Substitutions in a minibinder against a Gilliamella YokE-like PH domain

The target is a YokE-like PH domain-containing protein from Gilliamella, and its sequence here may cover only one domain. The binder is a helical miniprotein of 70 residues.

Target sequence: MNIETRVKRILVPMVRFKIVKEKKNNTRLGKIFGIYDNSPENDSITICENGISWTTNHNNIYVLFNDIKKTSIEGDKSSENILIYLKNNQIIKLPVRGKNGRFSDIFEFLRFLDRVLSELK

Starting binder: SEEESRELRRQLIELIEKYSDVLGSGVVEFSLFVLDSAPAEEKRSILEEFRAKFEEIGAEEAEAKAEEQQ

Predicted structure:
């Protein structure tokens, strides 16, 4: 399955997601497909061919899809985080701040990641 | 209302099972968490939103499979 197809079907419908039409590559993650706007914070999420990246607390985070074991929600009412469980047993928090009524963009990101992980098997 | 909340949760589980081949575990966890955390008077509305969304996802996945033939 083409990851770009999943970006187009799942992520593009979100108001906060913007397609990058220029042919740009991330050195670690490959072709850049788009950017999810996480304002008001400066941790917008770049969606690439081989993974995703964002900035948190002035650190750059890079996560390859192939390094992800599973994803889950953080079970706190106020949480805006997806928990990314890496194959090395580390856990990384991915903030997703957009909301559309009762459906936060967490729902769409979980769909996207679940499909990508399923297709990499 | 407590009895109604249990019934709505059961209905969400049945809905999840109906779409289990297209839903990932993260989406399932999120959906249950949202329903369980919501005020009782909002749970019926939330369930109907999930029903509509899961039907949309099912249709989208069927369309994606048709495209794979090309």
């Amino acid at each position: 399955m083409n990851i770009e197809t999943r970006v187009k079907r799942i992520l593009v419908p979100m108001v906060r997601f913007k397609i990058v039409k220029e042919k740009k590559n991330n050195t670690r993650l490959g072709k850049i497909f788009g950017i999810y706007d996480n304002s008001p914070e400066n941790d917008s999420i770049t969606i690439c061919e081989n993974g995703i990246s964002w900035t948190t607390n002035h650190n750059n985070i890079y996560v390859l899809f192939n390094d992800i074991k599973k994803t889950s929600i953080e079970g706190d009412k106020s949480s805006e985080n997806i928990l990314i469980y890496l194959k090395n047993n580390q856990i990384i928090k991915l903030p997703v701040r957009g909301k559309n009524g009762r459906f936060s963009d967490i729902f769409e990101f979980l769909r996207f990641l679940d499909r990508v992980l399923s297709e990499l098997k | 209302s407590e009895e109604e909340s249990r019934e709505l949760r059961r209905q969400l589980i049945e809905l999840i099972e109906k779409y289990s081949d297209v839903l990932g575990s993260g989406v399932v966890e999120f959906s249950l968490f949202v329903l369980d955390s919501a005020p009782a008077e909002e749970k019926r509305s939330i369930l109907e939103e999930f029903r509509a969304k899961f039907e949309e996802i099912g249709a989208e996945e069927a369309e994606a499979k048709a495209e794979e033939q090309q």

The site on the target includes a helical hydrophobic patch (I106, F107, L110), a strand and loop running from T71 to K77, the loop residues R102 and F103, and the arginines R6, R9, R111 and R115. The binder meets it with its second and third helices. Every structure and every effect on binding described here is computed, and none is measured. Substitutions always refer to the binder, and the starting design is the first running best.

Trial 1 makes E42L, I57V and E63I, and is predicted to bind worse. The binder loses its salt bridges from E42 to target R102 and from E63 to target R9. The shorter V57 still lies against target R111 but no longer reaches F107. Lost charge pairing and thinner packing may both contribute.

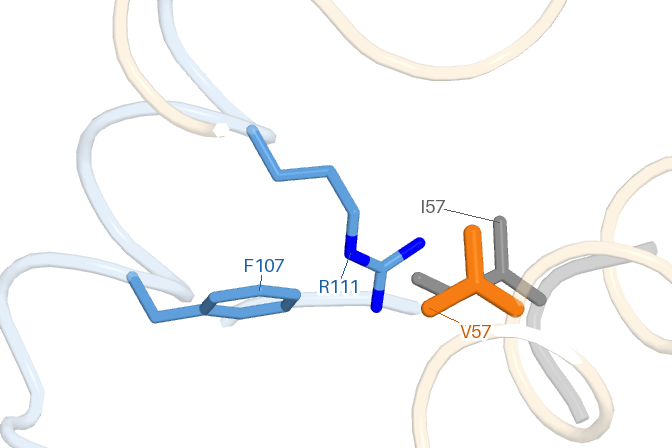
I57V near target F107 and R111, with the old side chain in gray, the new one in orange and target residues in blue. Only one of the repeated predictions is pictured each time, with dashes for its possible hydrogen bonds; the text goes by what most predictions agree on, which may be fewer bonds.

Trial 2 combines E49P, F54S and E61D, which are predicted to impair binding severely. The complex cannot be modelled reliably, so only the old contacts offer clues. Binder E49 pairs with target R102, F54 rests on target F107, and E61 bridges target R6 and R115. Proline may disrupt the third helix, while serine removes an aromatic ring and aspartate has less reach than glutamate.

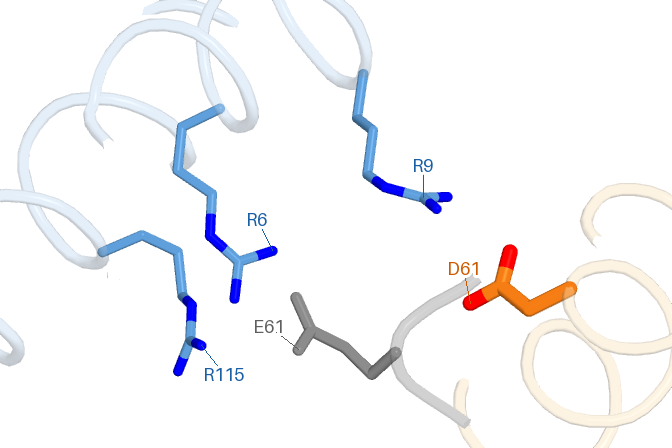
E61D laid onto the earlier design's pose, with target R6, R9 and R115.

With G26S, V27W and I46Y, trial 3 ranks far worse. Binder V27 normally sits against target F107, L110 and R111, whereas tryptophan contacts F103, F107 and E108. The binder shifts, and its E29 and F30 lose contacts with target S72 and I73. S26 touches target L110, and Y46 hydrogen-bonds to target R102. The bulky tryptophan is a plausible cause of the shift, though it is not tested alone.

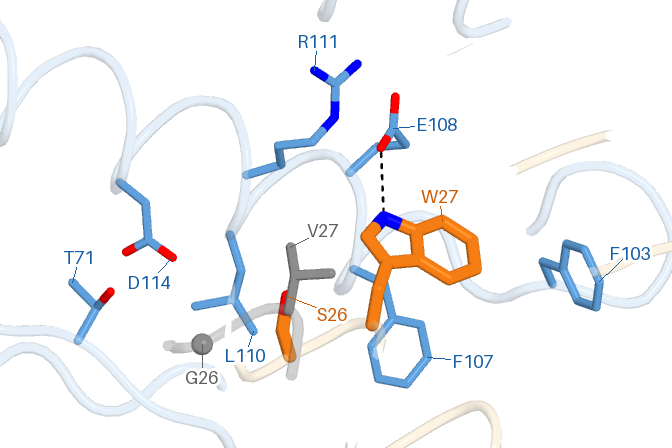
V27W and G26S with target T71, F103, F107, E108, L110, R111 and D114.

Trial 4 introduces E42Q, I57K and A64M, and is predicted to bind much worse. No dependable placement of the binder emerges. Glutamine removes the charge that pairs with target R102, lysine puts a positive charge where isoleucine lies against target R111, and methionine may crowd target R9.

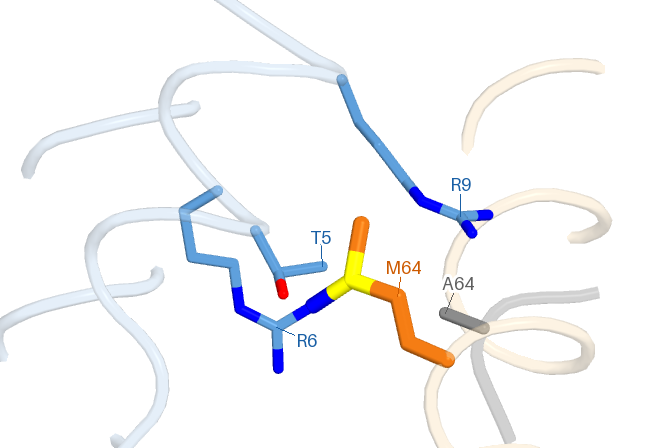
A64M with target T5, R6 and R9.

In trial 5, G24Y, S25N and E49L are predicted to be very harmful. Binder Y24 gains packing on target D114, R115 and S118, while N25 makes no lasting contact. L49 still lies on target R102 and F103 but cannot form a salt bridge. That lost pairing, or strain from replacing a flexible loop glycine, may outweigh the added contacts.

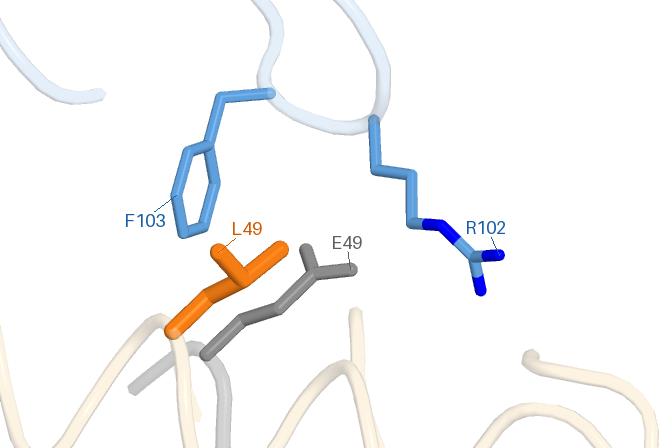
E49L with target R102 and F103.

Trial 6, I16L with I46L, is predicted to be harmless, ranking about level with the running best, which stays. Binder position 16 is away from the interface, and leucine at 46 lies along target R102 as isoleucine does. Binder S45 gains a hydrogen bond to that arginine, while E63 and A64 lose touch with target R9, suggesting some tolerance at that edge.

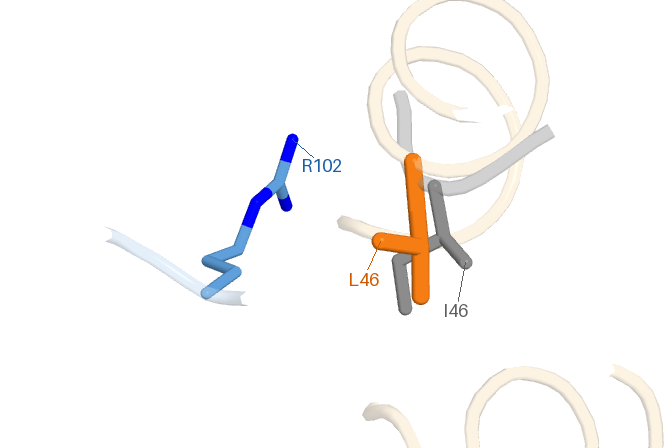
I46L beside target R102.

Trial 7 pairs V27Y with K53D and ranks far worse. The modelled arrangement is too uncertain to read. Tyrosine again puts a large ring in the space binder V27 fills. Binder K53 normally lies across target F103 and F107 and pairs with E108, and aspartate would shorten that packing and face E108 with a like charge.

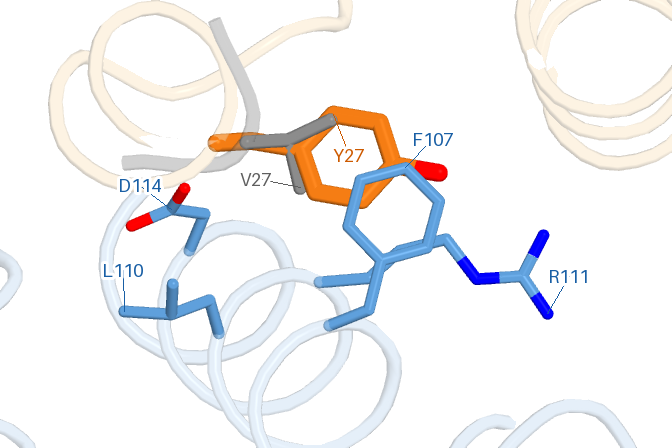
V27Y with target F107, L110, R111 and D114.

Trial 8 brings F30M, E49D and E61Y, which are predicted to impair binding. Binder M30 keeps target I73, I106 and F107 but loses L110, and D49 preserves the pairing with target R102. Y61 rests on target R115 without the salt bridges to R6 and R115. Binder E60 picks up R115, apparently without making up for the losses.

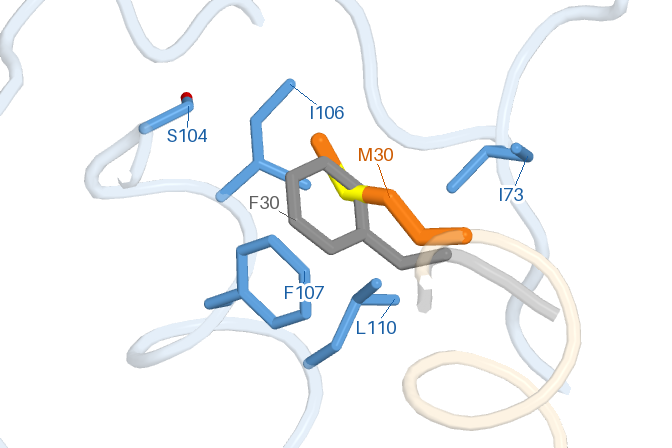
F30M with target I73, S104, I106, F107 and L110.

The F54Y, I57Q and E61W variant of trial 9 is predicted to bind worse. Binder Y54 stays on target F107, while Q57 leaves that ring and hydrogen-bonds to R111. W61 lies against target R115 and S118 but gives up the salt bridges. As in trial 8, a ring seems a poor replacement for an acid among these arginines, though other substitutions accompany it both times.

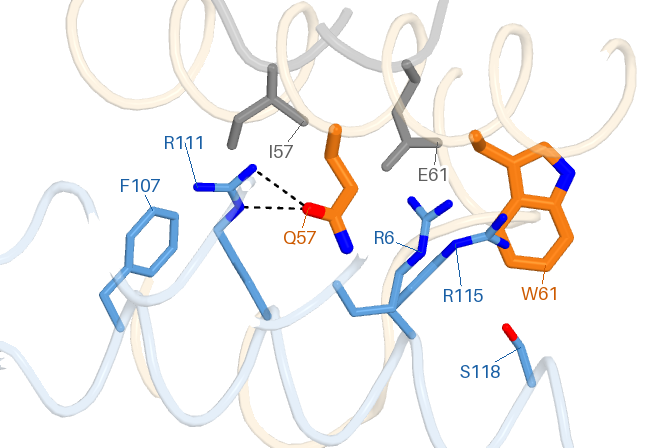
E61W and I57Q with target R6, F107, R111, R115 and S118.

Trial 10 makes V27I, K53W and E60Q, and a large drop in binding is predicted. There is no trustworthy model of the complex. The substitutions remove the charges that pair binder K53 with target E108 and binder E60 with target R111, so the modest enlargement at 27 cannot be judged separately.

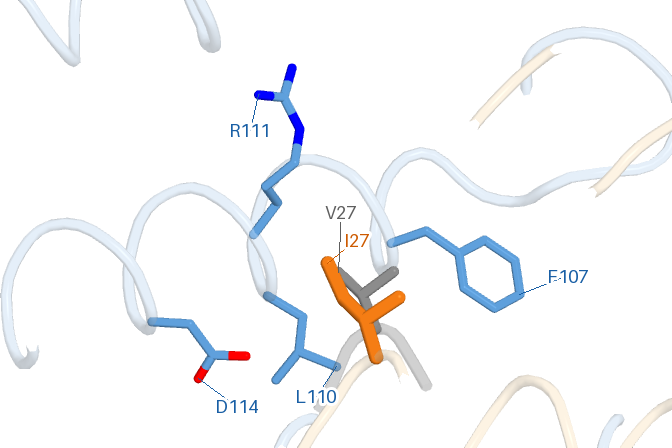
V27I with target F107, L110, R111 and D114.

Trial 11, F30H with E60D, ranks worse. Binder H30 touches the same target residues as phenylalanine, namely I73, I106, F107 and L110. D60 keeps the salt bridge to target R111 and adds one to R9. Binder F33 slips off target G75, but the contacts do not clearly explain the result.

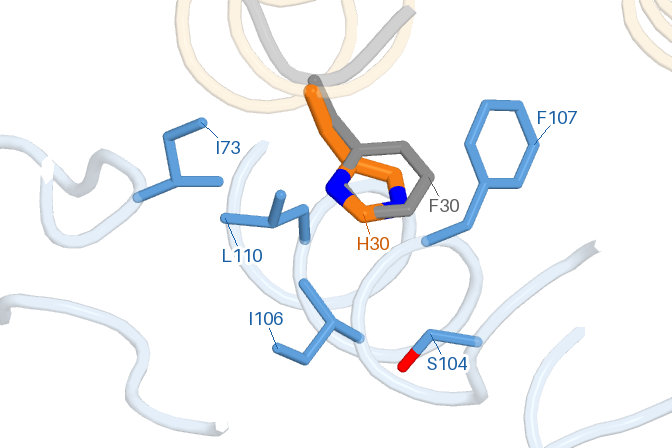
F30H with target I73, S104, I106, F107 and L110.

In trial 12, G26S and A64V are predicted to improve binding. Binder G26 offers only a backbone hydrogen bond to target D114. Serine keeps it, adds side-chain hydrogen bonds to target T71 and D114, and nestles against T71 and L110. V64 extends alanine's contact with target R9 to M1, and binder S37 gains a hydrogen bond involving the backbone at the contact with target K77. Either substitution could account for the gain. G26S also appears in trial 3, where its companions may prevent this fit. Both substitutions are carried forward in the new running best.

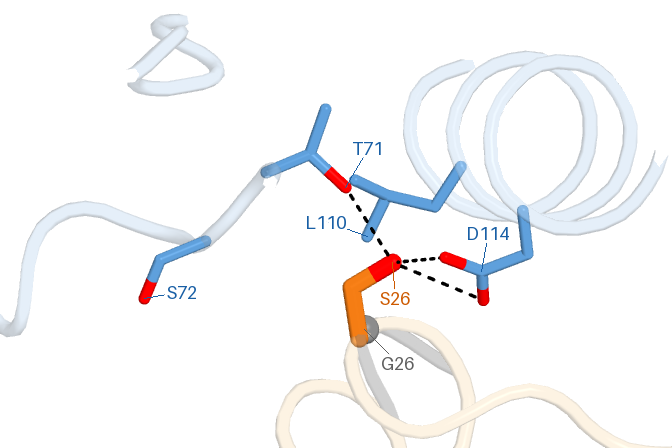
G26S with target T71, S72, L110 and D114.

Trial 13 applies E29V and E63L, and is predicted to bind far worse than the running best. Binder V29 still touches target I73 but cannot hydrogen-bond to S72, and L63 only grazes target R9. Binder S26 also loses its backbone bond to target D114. Since trial 6 tolerates losing the E63 salt bridge, the disturbance along the second helix may matter more.

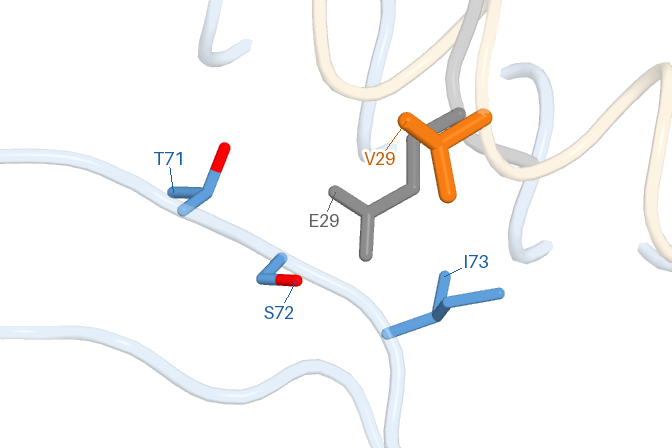
E29V with target T71, S72 and I73.

Trial 14 combines S26I, F50D and I57Q, which are predicted to be strongly harmful. The binder's position is left unresolved. Isoleucine lacks the hydroxyl that bonds to target T71 and D114, aspartate puts a charge where binder F50 meets target F103 and F107, and glutamine makes position 57 more polar.

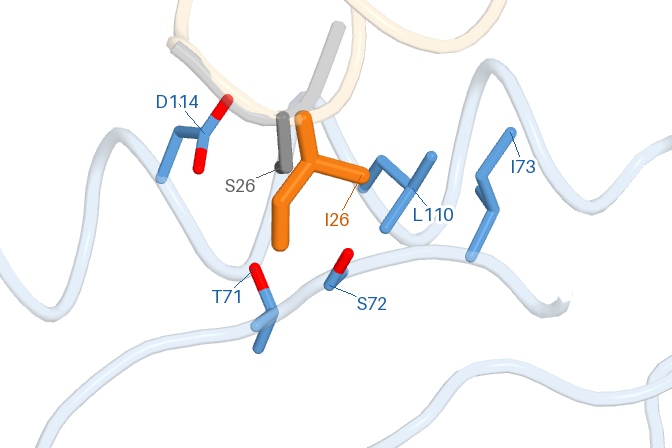
S26I laid onto the earlier design's pose, with target T71, S72, I73, L110 and D114.

With F30L, S45E and E55A, trial 15 ranks worse. Binder L30 keeps the hydrophobic partners of phenylalanine, E45 turns a hydrogen bond with target R102 into a salt bridge, and position 55 stays out of the interface. The second helix loses contacts with target T71, S72 and K77, which may reflect looser seating, but the cause is unclear.

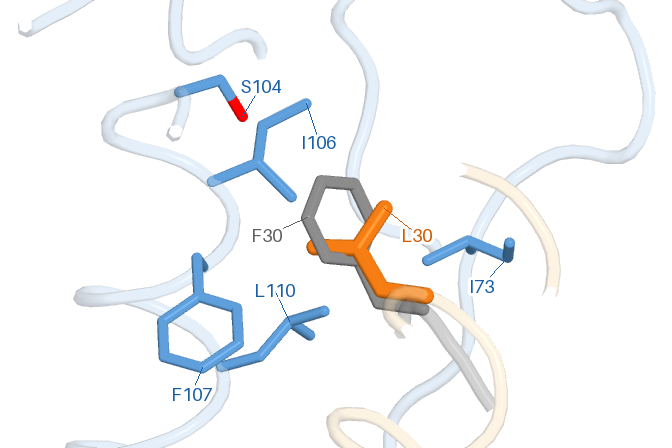
F30L with target I73, S104, I106, F107 and L110.

Trial 16 introduces F30R, F33L and G58A, and is predicted to bind better. Binder R30 gives up target I106 and F107, keeps I73 and L110, and hydrogen-bonds to the backbone of target K77. Its long chain may supply both packing and a polar anchor, an anchor not seen with methionine, histidine or leucine. L33 covers target I73, G75, D76 and K77 as phenylalanine does. A58 has no lasting target contact but may steady the third helix. Their shares cannot be separated, and all three are carried forward.

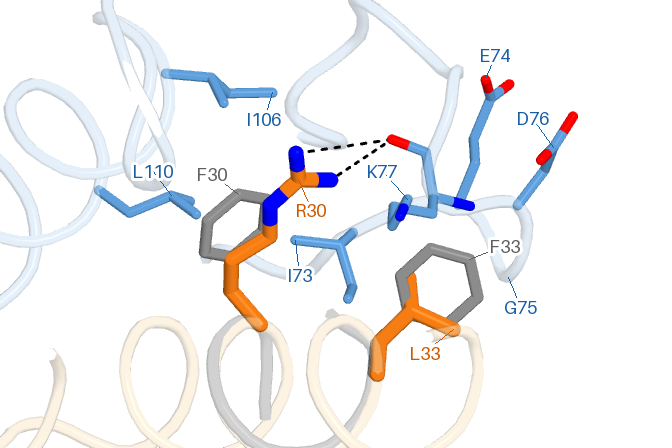
F30R and F33L with target I73, E74, G75, D76, K77, I106 and L110.

The overall best design carries G26S, F30R, F33L, G58A and A64V. It is predicted to bind far better than the start, and its interface is modelled with confidence.

Final binder: SEEESRELRRQLIELIEKYSDVLGSSVVERSLLVLDSAPAEEKRSILEEFRAKFEEIAAEEAEVKAEEQQ

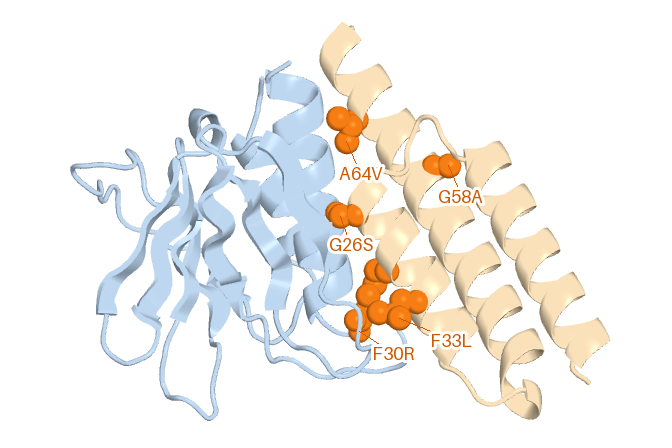
The final complex, with the target in pale blue, the binder in pale orange and side chains that differ from the start as orange spheres.

For this target, the predictions favor a second helix that combines compact packing with hydrogen bonds. The binder has a small hydroxyl side chain at 26 for target T71 and D114, valine at 27 on the hydrophobic patch, and glutamate at 29 for target S72. Arginine at 30 and leucine at 33 follow the target's strand and loop toward K77.

On the binder's third helix, the predictions favor hydrophobic residues at 46, 50, 57 and 64, against target R102, F103, R111 and R9 respectively, and lysine at 53 reaching across the target's aromatic rings to E108. Acids at binder positions 42, 49, 60, 61, 63 and 67 match the target's arginines. The changes to avoid are large rings at 27, loss of these acids or of the lysine, proline within the helix, and charges at 50 or 57. Every trial changes several residues at once, so these preferences are inferences from combinations.